The target is the flavin reductase (DIM6/NTAB) family NADH-FMN oxidoreductase RutF from Umboniibacter.

Target sequence: MSSTIDSQLLREALGQFPTGVTIVTALDADQQPIGMTVSSFNSVSLEPALVLWSVGREAHAFEAFNQASHTVIHVLNAKQKELCLTFATPGADKFAAADTEVNQHGIPMLKDFVARFQCKAYNRYDGGDHVILVSEIEAVEINPASTLTFHRGDFSQLG

Starting binder sequence: SKDRMLEKLKALFERVDENADSPDDFDELSEEEKDEFLEVFAQYASIQEDFSYLFLGASREVLEEGFKIFIKFVKKEYRRERNQ

Backbone model:
Amino acid sequence: MSSTIDSQLLREALGQFPTGVTIVTALDADQQPIGMTVSSFNSVSLEPALVLWSVGREAHAFEAFNQASHTVIHVLNAKQKELCLTFATPGADKFAAADTEVNQHGIPMLKDFVARFQCKAYNRYDGGDHVILVSEIEAVEINPASTLTFHRGDFSQLG
Amino acid sequence: SKDRMLEKLKALFERVDENADSPDDFDELSEEEKDEFLEVFAQYASIQEDFSYLFLGASREVLEEGFKIFIKFVKKEYRRERNQ
């Protein structure tokens, strides 16, 4: 019971599961744009239409995402690797690099994507060192393209 | 903990700056310097960003790409602090 799973082995095992890559955007309490690259996106329900992702409790943008009433989730295409890394890198000037438009809530949305979900907060669950954020989809758009994937520490593409 | 890791990055950056003409490019660093920077970067980024949680398991190539983005902004801020 008190034994700790080896962290390197755990990360390696988790990396065996290939994922798409998303960027989630929102506004903070001061109405300033925030964004974060996320690989924990998954479907939850079709009725109501729900998705989830999780945010680390020590992440810079944790309080902003945990308090956000609305978000936009973008599934990235294969040509967006540099943007993915930018939104995953501390200190980067994220929105200077991004080509965005603003939705009805003032949230910057990426103009390029494979799928884009405009969401409202639905529920939040404790996830240990993360909070699981469940969101209800209010609008969805698809631009078919090869999807950026992350697997065993490297990027690839599907489609 | 994140403050301690950021302090380590600044110390490593200062050491490199003193030993070379303030390299602007990660590729000009020795392999030992690269390893030190990448290790501390991966730990720091894994706290600050969720996808960076996976940087601890990322390939060297992905880590170098992320670090090149990171150091561009950190070096700019570091030089401003020194000149004040």
């Amino acid at each position: 019971m008190s034994s700790t799973i080896d962290s390197q082995l755990l990360r390696e095992a988790l990396g065996q599961f290939p994922t798409g890559v998303t960027i989630v955007t929102a506004l903070d309490a001061d109405q300033q744009p925030i964004g974060m690259t996320v690989s924990s996106f998954n479907s939850v329900s079709l009725e109501p239409a729900l998705v989830l992702w999780s945010v680390g409790r020590e992440a810079h943008a944790f309080e902003a995402f945990n308090q956000a009433s609305h978000t936009v989730i973008h599934v990235l295409n294969a040509k967006q690797k540099e943007l993915c890394l930018t939104f995953a890198t501390p200190g980067a000037d994220k929105f200077a690099a991004a080509d965005t438009e603003v939705n009805q809530h003032g949230i910057p949305m990426l103009k390029d994507f494979v799928a884009r979900f405009q969401c409202k907060a639905y529920n939040r669950y404790d996830g240990g060192d993360h909070v699981i954020l469940v969101s209800e989809i209010e609008a969805v758009e698809i631009n078919p393209a090869s999807t950026l994937t992350f697997h065993r520490g490297d990027f690839s593409q599907l489609g | 903990s994140k403050d301690r890791m950021l302090e380590k990055l600044k110390a490593l950056f200062e050491r490199v700056d003193e030993n070379a003409d303030s390299p602007d490019d990660f590729d000009e660093l020795s392999e030992e310097e690269k390893d030190e920077f990448l290790e501390v970067f991966a730990q720091y980024a894994s706290i600050q960003e969720d996808f960076s949680y996976l940087f601890l398991g990322a390939s060297r190539e992905v880590l170098e790409e992320g670090f090149k983005i990171f150091i561009k902004f950190v070096k700019k801020e570091y030089r401003r602090e020194r000149n004040q």

All structures and effects on binding described here are computed predictions, not measurements.

## Variant 1

Binder D50 hydrogen-bonds to target G56 and H130, F51 lies among target T37, C84, A88, F150 and F155, and I69 and F70 both touch target T89. How does D50F+F51I+I69R+F70L fare?

Prediction: It ranks lower than the starting design, which remains the incumbent. No reliable pose emerges, so the responsible substitution is unclear.

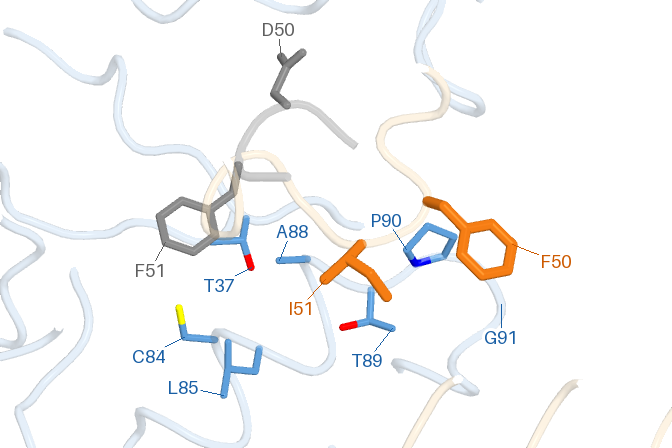
D50F and F51I laid onto the earlier pose near target T37, C84 and A88, with old side chains gray, new ones orange and target residues blue. Dashes in these pictures mark polar contacts in a single prediction; a bond that most other predictions lack is treated as absent in the text.

## Variant 2

Binder E49 forms a salt bridge with target K94, while F51 fills its broad contact site. What follows from E49G+F51G?

Prediction: The pair is expected to help and becomes the incumbent. Both glycines only graze the target, and binder D50 loses its hydrogen bonds. Lost contacts cannot explain the gain, though glycine may let the loop settle with less strain.

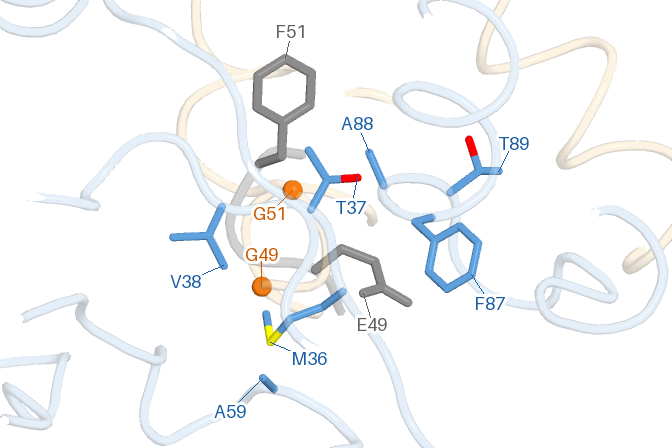
F51G and E49G beside target T37, A59 and A88.

## Variant 3

Binder F41, I69 and F70 all rest on target T89, and S59 hydrogen-bonds to target G153 and D154. What does F41L+S59E+I69L+F70L do?

Prediction: It ranks far lower, with no dependable pose. Glutamate beside target D154 could be repelled, but the leucines may also matter.

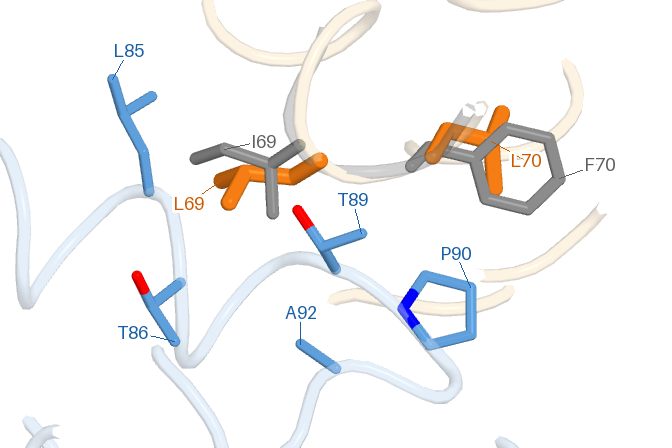
I69L and F70L near target L85, T89 and P90.

## Variant 4

Binder I47 only brushes target E58 and A59. Does I47L matter?

Prediction: The ranking is essentially unchanged, and the incumbent stays. Leucine makes the same faint contacts.

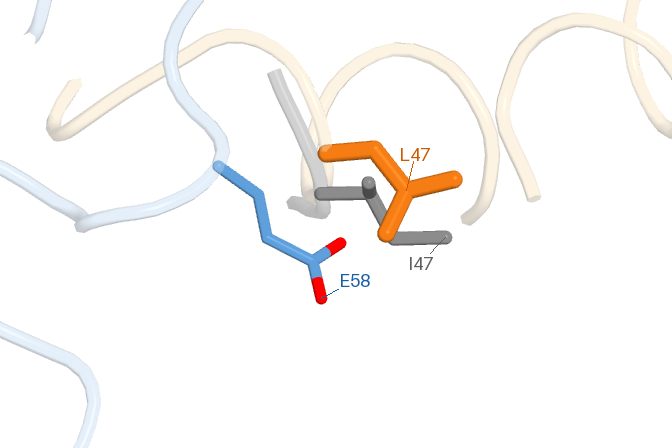
I47L beside target E58.

## Variant 5

Binder Q48 touches target P90, F73 touches target G91, G57 hardly reaches the target and D17 has no steady contact. Where does D17G+Q48A+G57L+F73Y rank?

Prediction: It ranks higher and is carried forward. Binder A48 adds packing and a backbone hydrogen bond with target H60, L57 reaches target R11 and F150, and Y73 extends to target A92 and D93. Binder K2 also engages target E58 and H60. The wider contact plausibly helps, though no substitution is isolated.

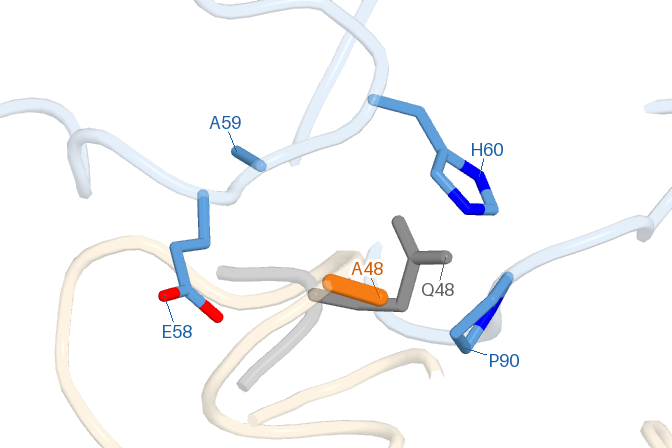
Q48A among target E58, A59, H60 and P90.

## Variant 6

Binder loop residue A58 is in faint contact with target F150 and G153. What is the effect of A58L?

Prediction: The substitution is expected to hurt. Leucine packs against target F150 and F155, but binder K2 and A48 lose bonds to target E58 and H60, respectively. Extra bulk may shift the binder away from that loop.

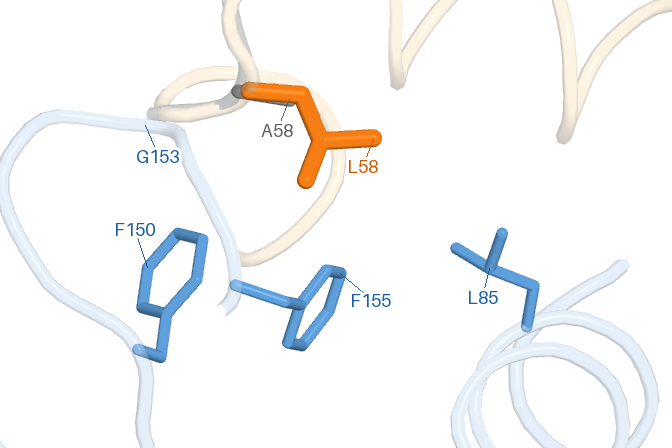
A58L near target F150, G153 and F155.

## Variant 7

Binder S59 bonds to target G153 and D154, V62 touches target F155, E65 pairs with target K81, and F70 meets target T89. How does S59N+V62A+E65L+F70W compare?

Prediction: It ranks below the incumbent. Binder W70 adds contact with target P90, but L65 cannot form the salt bridge, and K2 lets go of target E58 and H60. Either loss could contribute.

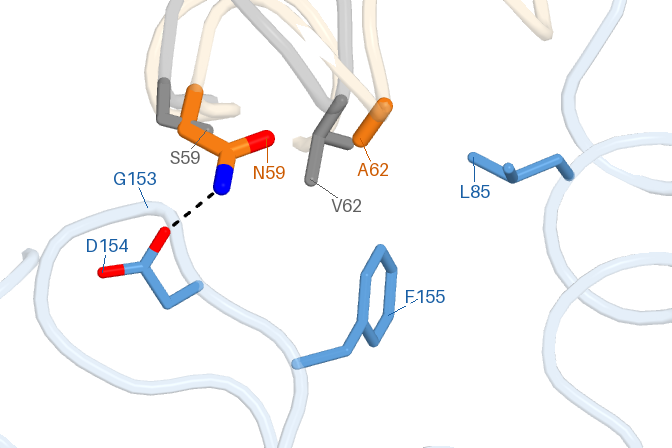
S59N and V62A near target G153, D154 and F155.

## Variant 8

Binder L56 and L57 both lean on target R11, with L57 also touching target F150. What happens with L56N+L57F?

Prediction: The ranking falls. Both new residues keep those contacts and F57 adds target L14, yet binder K2 and A48 stop packing against target H60. As with A58L, a larger side chain here may disturb the distant edge.

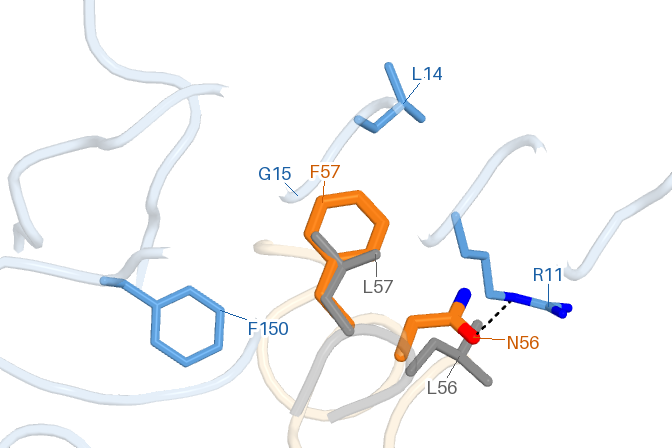
L57F and L56N near target R11, L14 and F150.

## Variant 9

Binder Y44 covers target P90, L57 meets target R11 and F150, E65 pairs with target K81, and I69 spans target L85, T86 and T89. What about Y44W+L57G+E65K+I69L?

Prediction: This variant ranks far lower. Binder W44 still touches target P90, but G57 gives up the leucine's packing and L69 loses target L85. Binder K65 also replaces a salt bridge with a like charge, so several causes are plausible.

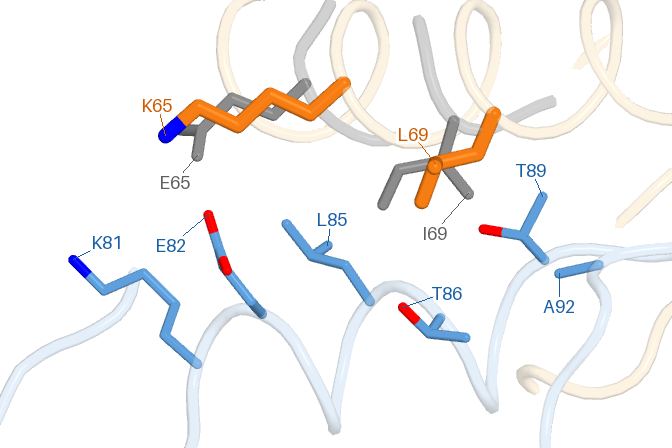
I69L and E65K near target K81, L85, T86 and T89.

## Variant 10

In the present incumbent, binder I47 packs against target E58 and forms a backbone hydrogen bond with target A59. How does I47L fare here?

Prediction: It ranks higher and becomes the incumbent. Leucine keeps the same contacts, so they do not explain the gain. The contrast with variant 4 suggests that its shape matters only once this helix sits closely against the target.

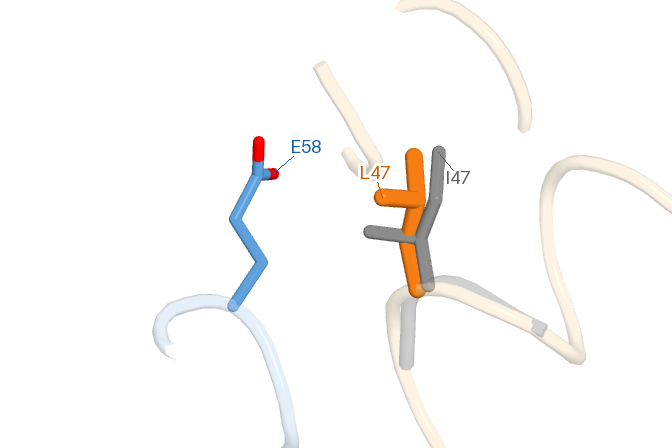
I47L next to target E58.

## Variant 11

Binder L47 now lies against target E58. What does L47F bring?

Prediction: It is expected to hurt greatly. The backbone bond to target A59 survives, but packing on target E58 disappears, as does binder K2's packing on target E58 and H60. The ring probably fits this spot poorly.

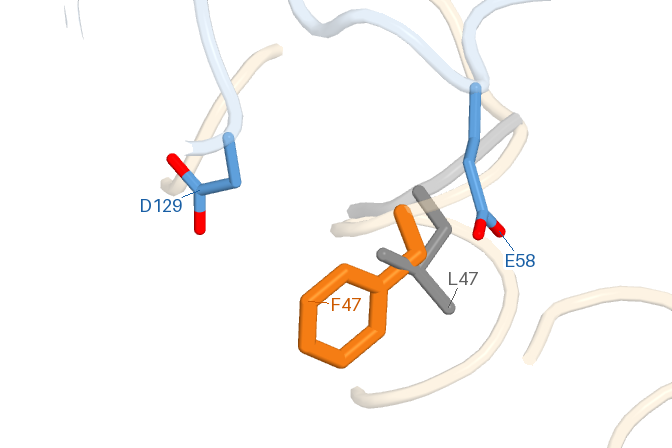
L47F near target E58 and D129.

## Variant 12

Binder L54 and L57 touch target F150, F55 covers target L85 and A88, and E65 pairs with target K81. Where does L54E+F55Y+L57I+E65Q land?

Prediction: It lands far below the incumbent. Binder Y55 gains a hydrogen bond to target T89, but E54 hardly touches target F150 and Q65 reduces the salt bridge to a hydrogen bond. A charge beside the aromatic patch is a likely cost.

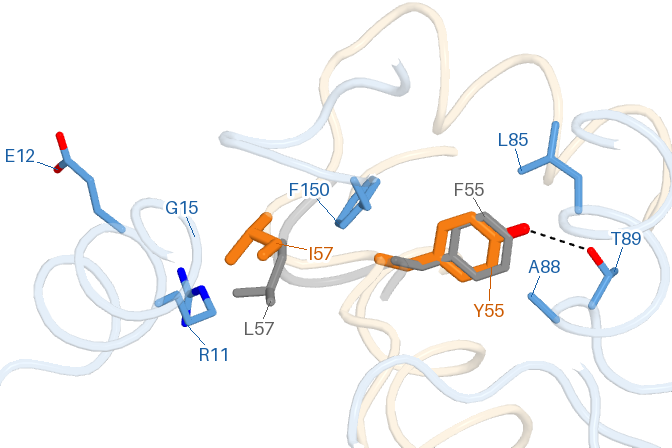
L57I and F55Y near target R11, L85, A88, T89 and F150.

## Variant 13

Binder Y53 hydrogen-bonds to target D129 and packs against target H130, L57 meets target R11 and F150, and R4 and R82 lack steady contacts. How does R4E+Y53H+L57F+R82K do?

Prediction: The ranking drops sharply. Binder F57 adds target L14 and G15, but H53 loses the D129 bond, and binder S52 loses bonds to the target backbone at S39 and S40. The weakened polar network may be responsible.

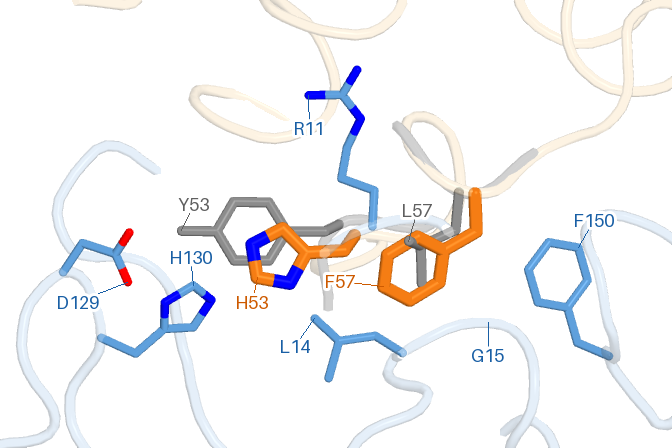
L57F and Y53H near target R11, L14, D129 and H130.

## Variant 14

Binder F55 rests on target L85 and A88, S1 grazes target E58, and E7 and E81 have no steady partners. What results from S1G+E7R+F55M+E81V?

Prediction: The set is expected to help and takes over as incumbent. Binder M55 touches the target only lightly, while binder K2 and Y44 gain hydrogen bonds to target H60, and S52 gains one to target S39. A small reseating may explain this, but the credit cannot be assigned.

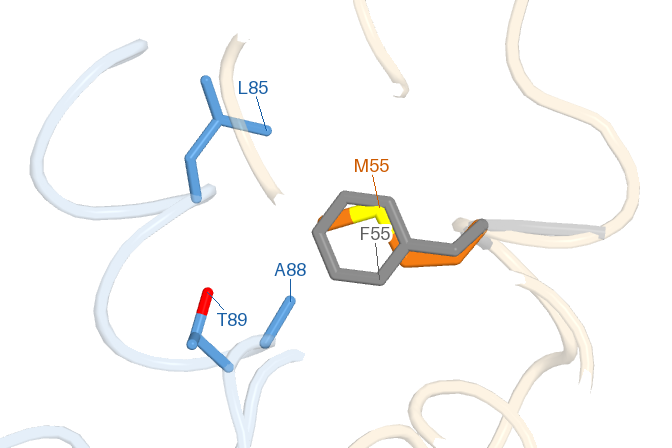
F55M beside target L85, A88 and T89.

## Variant 15

Binder S59 bonds to target G153 and D154, Y73 covers target G91 through D93, and E39 and D50 make only faint contacts. What does E39Q+D50P+S59A+Y73I change?

Prediction: It ranks far lower, and its placement is uncertain. Removing the serine hydroxyl, losing the tyrosine ring or stiffening the loop with proline could each contribute.

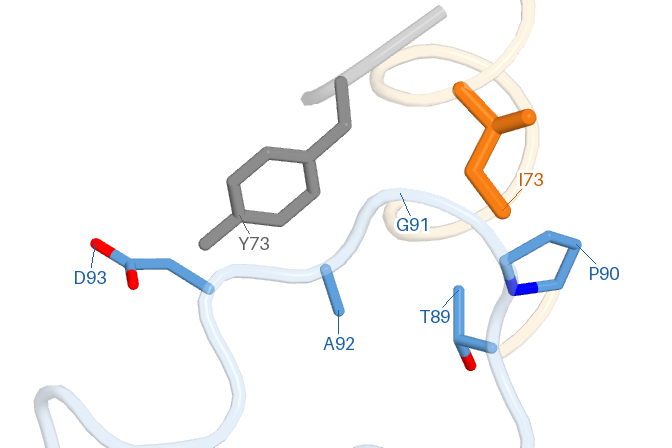
Y73I laid onto the earlier pose near target G91, A92 and D93.

## Variant 16

Binder A48 and E77 hydrogen-bond to target H60, G51 bonds through its backbone to target H130, and L54 touches target F150 and F155. How does A48V+G51Q+L54F+E77H rank?

Prediction: It falls well below the incumbent. Binder F54 keeps its partners, but V48 loses its hydrogen bond, Q51 and H77 have no steady contacts, and K2 loses its bonds to target E58 and H60. Disruption around target H60 is a likely cause.

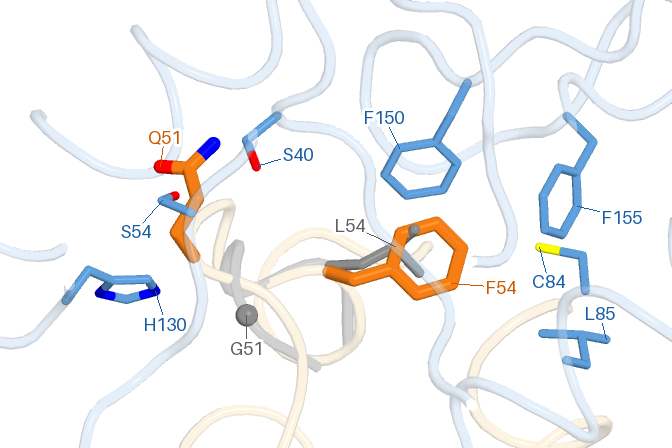
G51Q and L54F near target H130, F150 and F155, with the old binder laid onto the new pose.

## Variant 17

Binder R15, in the first helix, has no steady target contact. Does R15K make a difference?

Prediction: The two rank about level, and the incumbent stays. Lysine keeps the charge and likewise stays clear of the target.

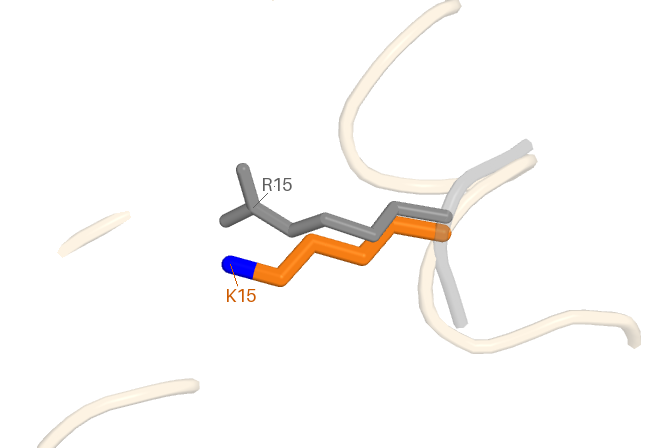
R15K, with no target residue close enough to be drawn.

## The design and its target

The best design is variant 14, which also carries the substitutions of variants 2, 5 and 10. It ranks far higher than the start, with a confidently predicted interface.

Final binder sequence: GKDRMLRKLKALFERVGENADSPDDFDELSEEEKDEFLEVFAQYASLAGDGSYLMLLASREVLEEGFKIFIKYVKKEYRRVRNQ

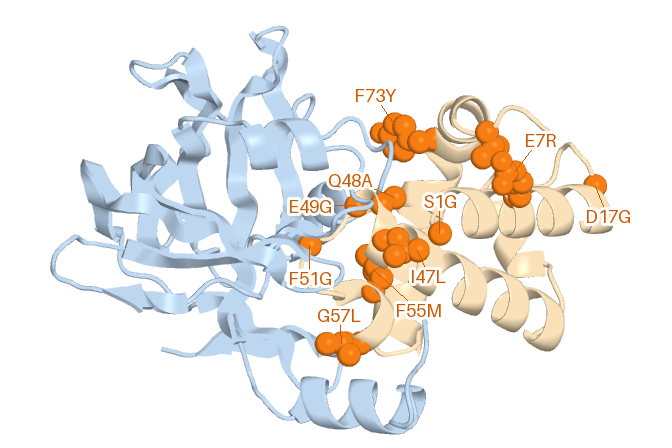
The final complex, with the target pale blue, the binder pale orange and side chains that differ from the start as orange spheres.

The predictions favor a close fit to the target loop from E58 to H60, engaged by binder K2, Y44, L47, A48, E77 and R80. Position 47 favors leucine over isoleucine or phenylalanine, and position 58 favors alanine over leucine, whose bulk appears to disturb that fit from a distance.

Other preferences rest on grouped substitutions and are less certain. They include small residues at binder 48, 49 and 51, and aliphatic side chains at 54, 57 and 62 against the patch formed by target F150 and F155. Target L85 and T89 through D93 suit hydrophobic or aromatic cover from binder I69, F70 and Y73. The favored polar anchors are binder S52 to target S39, Y53 to target D129, S59 to target G153 and D154, and E65 to target K81.

The predictions argue against an aromatic ring at binder 47 or 57, an acid at 54 or 59, and loss of the negative charge at 65. Added local packing tends not to pay when it costs contacts around target H60.